Scientist: The target is the response regulator protein TodT from Gimesia: MNMDNLFPDIFLIDDDDAIRNSTSALLNSQGISVIQFNSAEDFLSRTDNTIRGCVISDFHMKEGLNGIDLLKRMQMSDYQLPVIIISGSLTEPDKVEAIASGAYAILEKIDLPQCLLKLINAALNETG

The starting binder is a nanobody, numbered sequentially along its chain: EVQLVESGGGLVQAGGSLRLSCVASGIITSLDYLAWYRQPPGNERDWVATIWRDITQYADSVKGRFTVSRDNAKNTLYLQMNSLEPEDTATYYCWDKEHRIWGQGTLVTVSS

In silico complex, binder last:
Amino acid sequence: MNMDNLFPDIFLIDDDDAIRNSTSALLNSQGISVIQFNSAEDFLSRTDNTIRGCVISDFHMKEGLNGIDLLKRMQMSDYQLPVIIISGSLTEPDKVEAIASGAYAILEKIDLPQCLLKLINAALNETG
Amino acid sequence: EVQLVESGGGLVQAGGSLRLSCVASGIITSLDYLAWYRQPPGNERDWVATIWRDITQYADSVKGRFTVSRDNAKNTLYLQMNSLEPEDTATYYCWDKEHRIWGQGTLVTVSS
């Protein structure tokens, strides 16, 4: 049995309901299963380090933990899946911190239409 | 081999309710990620609802009207559909990610 089939392909975290729903719809239309969360805290409270797949998280969330906070929490809790950070603008120090905290990749929002699916496929194949 | 069989579809007037069932049979190791999709006549298949562990999620068009649930003892996934609208007319399919299988579908027709 392939253990990866026990989990969604993508855990999607974004506090913007419209963007989160449209991203989920796109992924579902491509046969990529998704579970979405509107905060990093909700994701962390409902999951543990046994999950597999790929996390996609926005960097800037209005309340609570940001994408770097999420990365650090996941690292401290020994999560074993790649994390892709999505951002509209990220300073160079933030990019360095995200990679140092375990981000698999950082994807600028302008590159989303062209790059997201390829990056997801690469991330999922690395864990399999 | 796992098989999924949907039932409960039919003709219903707008404002009415239906409960769809999806029964899984065969050699089942687990049923973790289960979803409902629908295909309106002449259109592509659209995601409707997902259940994974204790998490349920819904497409915007059905939030507040549809509820997904499951009974693990019966290997059955349910979709309770309330306040049905003509736009809900579609063939409804259940999907099991672990075994990568679809049911054969059950037709729901909502008349005005």

Colleague: Every structure and every effect on binding here is computed, not measured.

Scientist: Does R100L reduce how well the binder holds onto the target?

Colleague: Yes, the predicted hold is reduced. Arg100, in the binder's CDR3 loop, hydrogen-bonds to target Asn5. Leucine's side chain cannot do that and only grazes target Leu6, while binder Glu98 also stops packing against Asn5. The starting design remains our template, the best so far.

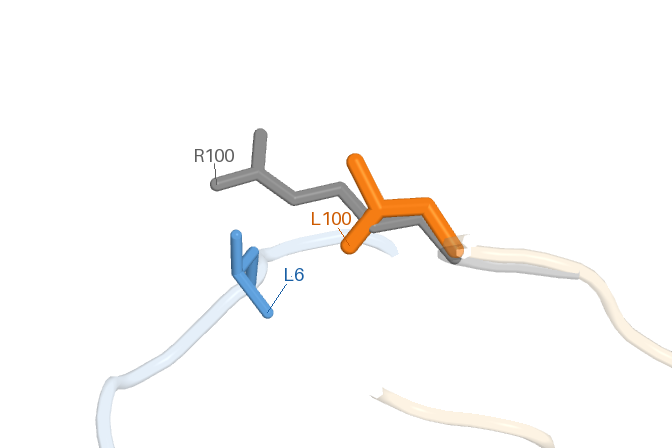
R100L near target Leu6, with the old binder laid onto the new pose, the old side chain gray, the new one orange and the target blue. The close-ups each come from a single predicted structure, whose polar contacts are dashed; only those that persist from model to model count as bonds in the text.

Scientist: Identify the impact of T29L on binding strength.

Colleague: Predicted binding strength increases. In CDR1, Thr29 rests against target Met1, whereas leucine makes no lasting contact, so the contacts don't explain the gain. This mutant becomes the template.

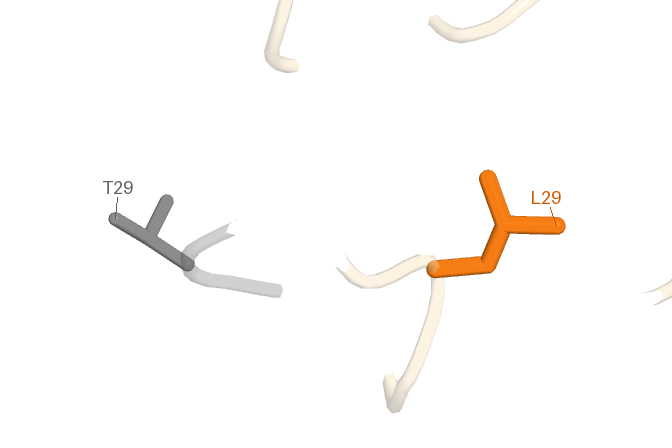
T29L, with the old binder laid onto the new pose and no target residue close enough to draw.

Scientist: Evaluate the effect of E98D on affinity.

Colleague: Modelled affinity decreases. Glu98, in CDR3, hydrogen-bonds through its backbone to target Asn5 and lies against Leu6. The shorter aspartate keeps both contacts, adding packing on Asn5 and a hydrogen bond to Leu6's backbone. Extra contacts need not mean a better design, and these leave the drop unexplained. Glu98 stays.

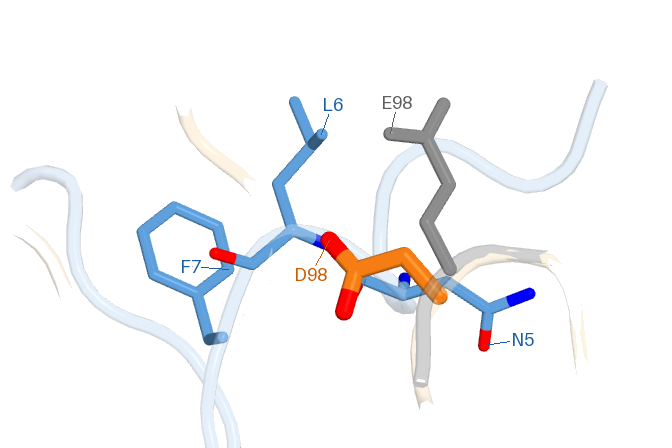
E98D beside target Asn5, Leu6 and Phe7.

Scientist: Is the R100N mutant better, worse or the same as the template?

Colleague: Far worse, by prediction. Asparagine settles against target Leu6 and loses the hydrogen bond to Asn5. Elsewhere, binder Tyr33 loses its contact with target Pro8, and binder Trp52 its contacts with Phe7 and Leu6's backbone. Since leucine also fell short, the position probably needs both arginine's reach and its hydrogen-bond donors.

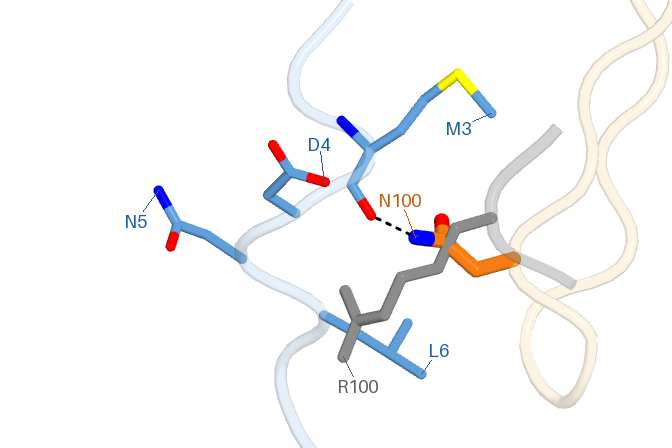
R100N beside target Met3, Asp4, Asn5 and Leu6.

Scientist: True or false: R53F with I55F would boost affinity.

Colleague: False; predicted affinity falls sharply. In CDR2, Arg53 only brushes target Phe7, Thr50 and Ile51, while Ile55 nestles against target Ile35, Phe37 and Arg46. The mutant has no reliable placement on the target. Two bulky rings may crowd this surface, but neither can be blamed individually.

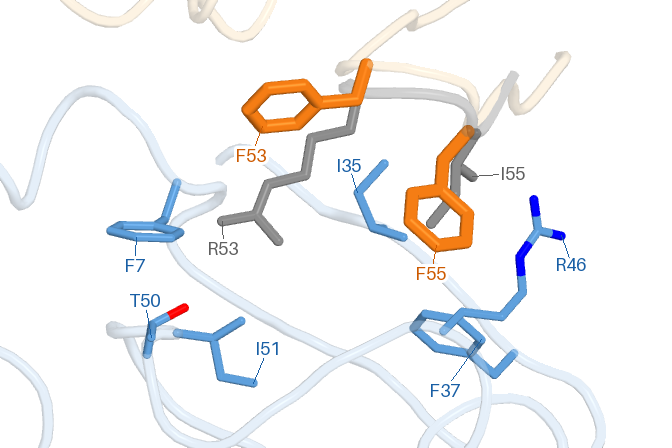
R53F and I55F laid onto the earlier pose, near target Phe7, Ile35, Phe37, Arg46, Thr50 and Ile51.

Scientist: Does Y33H with I55Q loosen the binder's hold?

Colleague: Yes, the computed hold is greatly reduced. Binder Tyr33, in CDR1, covers target Pro8, Ser33 and Ile35 and hydrogen-bonds to Val34's backbone. Histidine is shorter, and glutamine puts a polar amide where Ile55 meets largely nonpolar surface. Either could matter, and no dependable complex emerges.

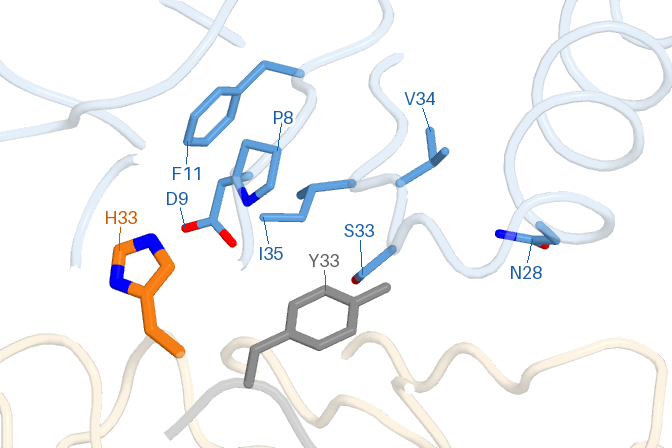
Y33H near target Pro8, Ser33, Val34 and Ile35.

Scientist: What does L31V do to binding strength?

Colleague: Predicted binding strength is essentially unaffected. Neither leucine nor the smaller valine at this CDR1 position stays in touch with the target. The template keeps Leu31.

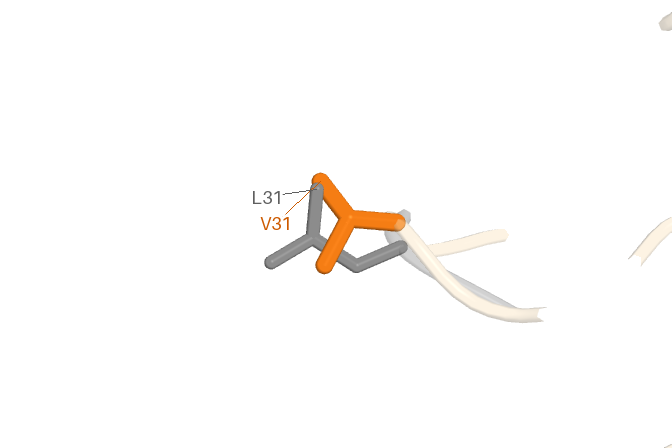
L31V, with no target residue close enough to draw.

Scientist: Evaluate R53H together with K97R for affinity.

Colleague: Expected affinity decreases steeply. Lys97, in CDR3, forms a salt bridge with target Asp9, hydrogen-bonds to Phe7's backbone and packs against Phe7, Pro8 and Ser33. Arginine keeps the charge, though its broader tip may fit poorly. The mutant's position is uncertain, and the histidine replacing binder Arg53 could also be responsible.

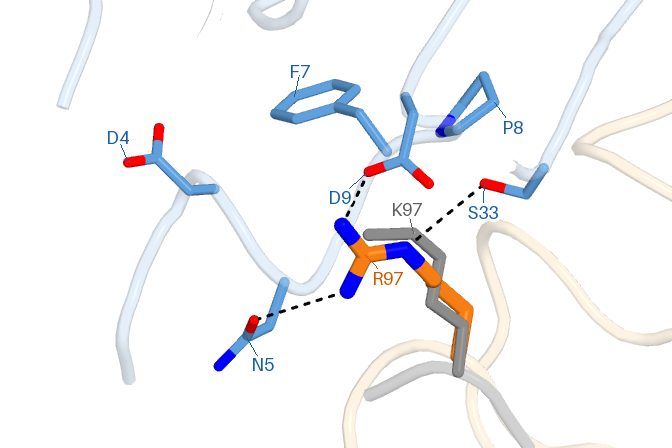
K97R near target Phe7, Pro8, Asp9 and Ser33.

Scientist: How does Y33K with D54T compare with the template?

Colleague: It is predicted to be much worse. Lysine removes the binder's Tyr33 ring, while threonine removes the charge that lets Asp54, in CDR2, pair with target Arg46. No trustworthy pose remains, and the two effects cannot be separated.

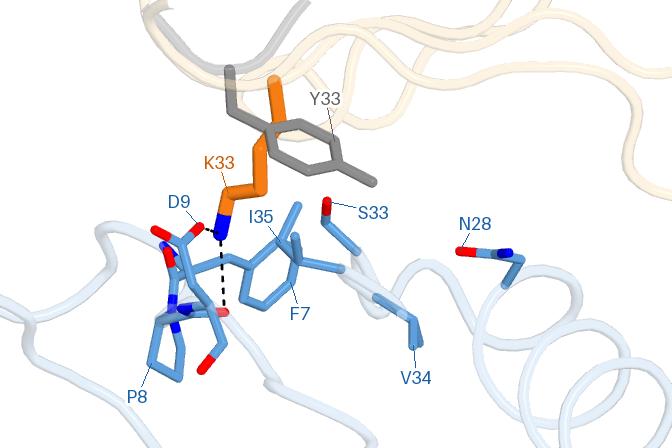
Y33K near target Pro8, Asp9, Ser33, Val34 and Ile35.

Scientist: True or false: W52Y with K97I would raise affinity.

Colleague: False; modelled affinity goes far down. Trp52, in CDR2, sits against a hydrophobic patch of target Phe7, Pro8, Phe11, Ile35 and Ile51, and hydrogen-bonds to Leu6's backbone. Tyrosine offers a smaller ring, and isoleucine cannot replace Lys97's salt bridge. Either or both may be why the mutant finds no clear docking position.

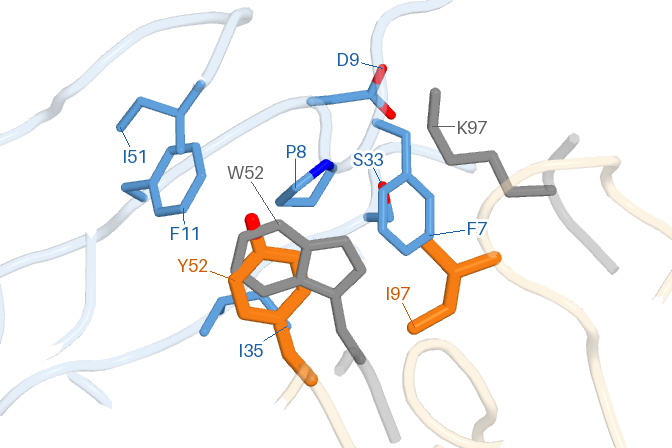
W52Y and K97I among target Phe7, Pro8, Asp9, Phe11, Ser33, Ile35 and Ile51.

Scientist: Does W95S reduce the hold on the target?

Colleague: Yes, the predicted hold is much weaker. Trp95, at the base of CDR3, only skims target Ser33, and serine makes no persistent contact. Binder Asp60, in the framework, also loses its hydrogen bond to target Asn21. So little direct contact hardly explains the drop; perhaps the large ring supports the binding surface from within.

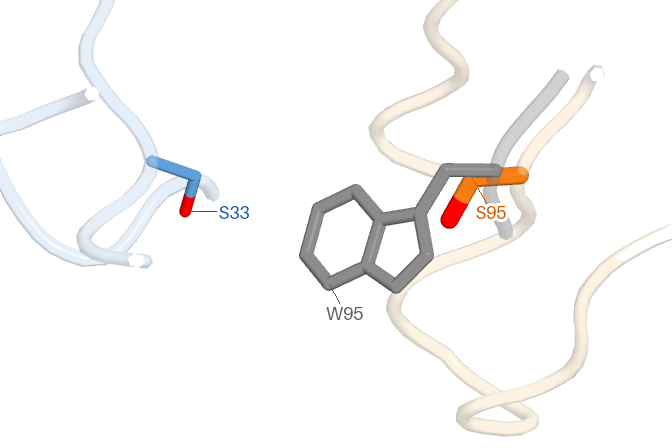
W95S near target Ser33.

Scientist: Identify how W52V with K97N affects binding strength.

Colleague: Computed binding strength decreases heavily. Valine has far less surface than Trp52 to offer the target's hydrophobic patch, and neutral asparagine cannot form Lys97's salt bridge to target Asp9. The complex is unresolved, and again the blame cannot be divided.

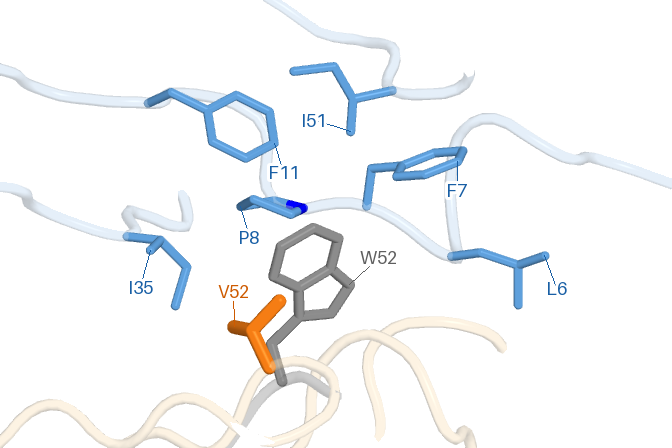
W52V laid onto the earlier pose, near target Leu6, Phe7, Pro8, Phe11, Ile35 and Ile51.

Scientist: Evaluate the effect of Y33E on affinity.

Colleague: Predicted affinity decreases greatly. This substitution alone leaves the binder without a credible pose. Glutamate puts a charge where the ring covered target Pro8 and Ile35. With the histidine and lysine mutants, that suggests the site favors tyrosine's broad ring and its hydrogen bond to target Val34.

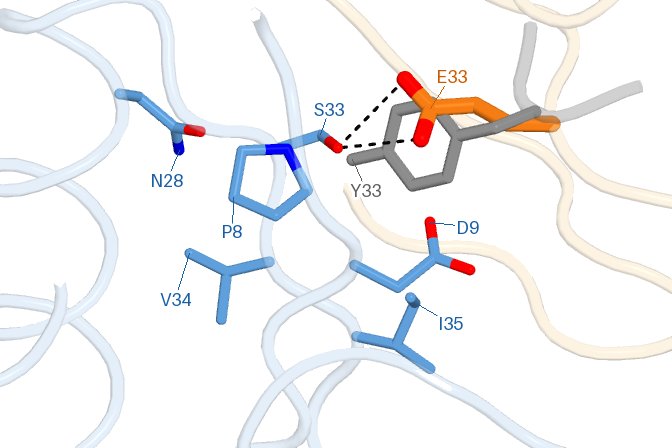
Y33E near target Pro8, Asp9, Ser33, Val34 and Ile35.

Scientist: Is W52E better, worse or the same?

Colleague: Much worse in the prediction, with no settled placement. Here the binder's Trp52 changes by itself. Burying a carboxylate against the target's phenylalanines and isoleucines is probably costly, and glutamate, like tyrosine and valine, lacks tryptophan's large double ring.

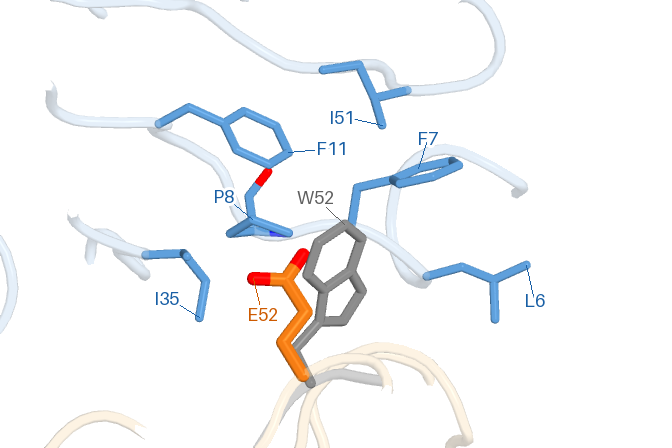
W52E laid onto the earlier pose, near target Leu6, Phe7, Pro8, Phe11, Ile35 and Ile51.

Scientist: True or false: L31R would boost affinity.

Colleague: True, predicted affinity goes up. Neither residue makes steady contact with the target, so the contacts offer no explanation. A charged side chain may suit this CDR1 position better than nonpolar leucine or valine, but that is conjecture. Arg31 joins Leu29 in the template.

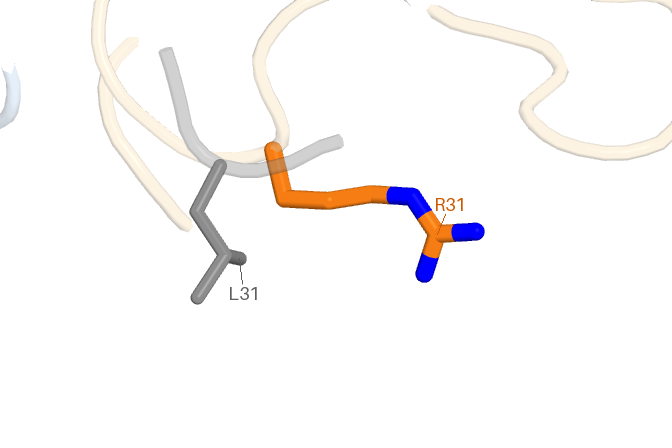
L31R, with no target residue near enough to be shown.

Scientist: Does Y33H with I55T weaken the hold?

Colleague: Yes, the expected hold is far weaker, and the binder cannot be placed with confidence. Histidine shrinks the ring lying on target Pro8, Ser33 and Ile35. Threonine branches like isoleucine but offers less nonpolar surface to target Ile35 and Phe37. Their separate costs are unknown.

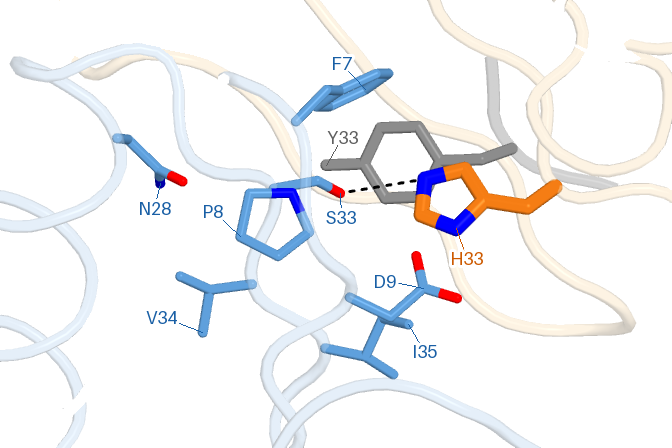
Y33H beside target Phe7, Pro8, Ser33, Val34 and Ile35.

Scientist: Identify the impact of R53M with K97V on binding strength.

Colleague: Modelled binding strength falls a long way, leaving no reliable pose. Methionine replaces an arginine that just reaches target Phe7 and Thr50. Valine removes Lys97's charge opposite target Asp9, along with the long chain lying against Asn5, Phe7, Pro8 and Ser33. That looks the greater loss, though no mutant isolates it.

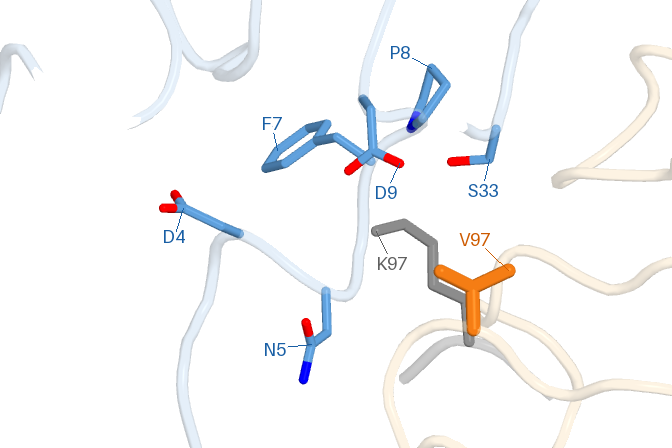
K97V laid onto the earlier pose, near target Asn5, Phe7, Pro8, Asp9 and Ser33.

Scientist: Evaluate L29N together with D32G for affinity.

Colleague: Predicted affinity increases. In CDR1, Asn29 packs against target Leu6, which Leu29 did not, while Gly32 nearly gives up Asp32's contact with that residue. Binder Tyr33 regains its hydrogen bond to target Val34's backbone, and binder Lys97 regains its bond to Phe7's backbone while losing contact with Asn5. Glycine's flexibility may let the loop resettle, but neither substitution can take sole credit. Both enter the template.

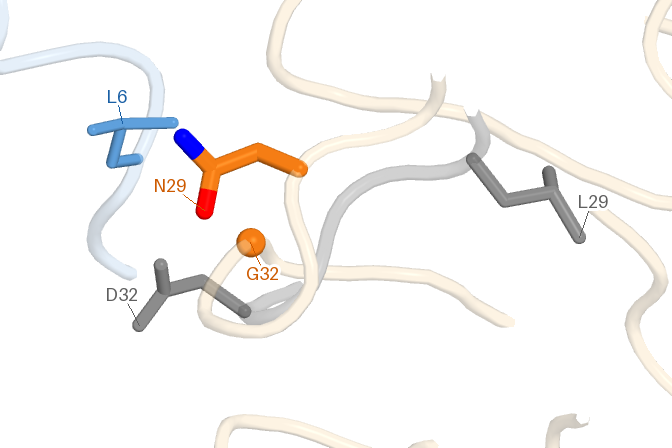
L29N and D32G beside target Leu6.

Scientist: Which design is best overall?

Colleague: That one, carrying T29N, L31R and D32G relative to the start. It is predicted to bind far better than the starting design, with a confidently modelled interface: EVQLVESGGGLVQAGGSLRLSCVASGIINSRGYLAWYRQPPGNERDWVATIWRDITQYADSVKGRFTVSRDNAKNTLYLQMNSLEPEDTATYYCWDKEHRIWGQGTLVTVSS

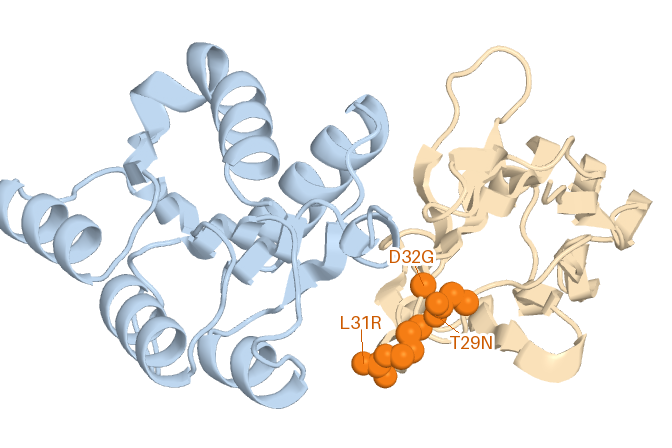
The whole final complex, with the target pale blue, the binder pale orange and side chains that differ from the start as orange spheres.

Scientist: What does this target want from a binder?

Colleague: The predictions favor large aromatics at the center: binder Trp52 on the target's Phe7, Pro8, Phe11, Ile35 and Ile51, and binder Tyr33 across Pro8, Ser33 and Ile35, bonded to Val34's backbone. They favor long Arg100 reaching target Asn5, glutamate over aspartate at binder position 98, and bulky Trp95 despite its slight contact.

Binder Lys97 opposite target Asp9 and nonpolar Ile55 against target Ile35 and Phe37 also look worth keeping, although they change only in double mutants. Untested support comes from binder Gln57 on target Gln36, Tyr37 and Trp47 on target Asn28, and Asp60 on target Asn21.

The predictions argue against shrinking the central aromatics or replacing them with charges. The room for predicted improvement lies at the interface's edge, in CDR1 positions 29, 31 and 32, where the best design has asparagine, arginine and glycine.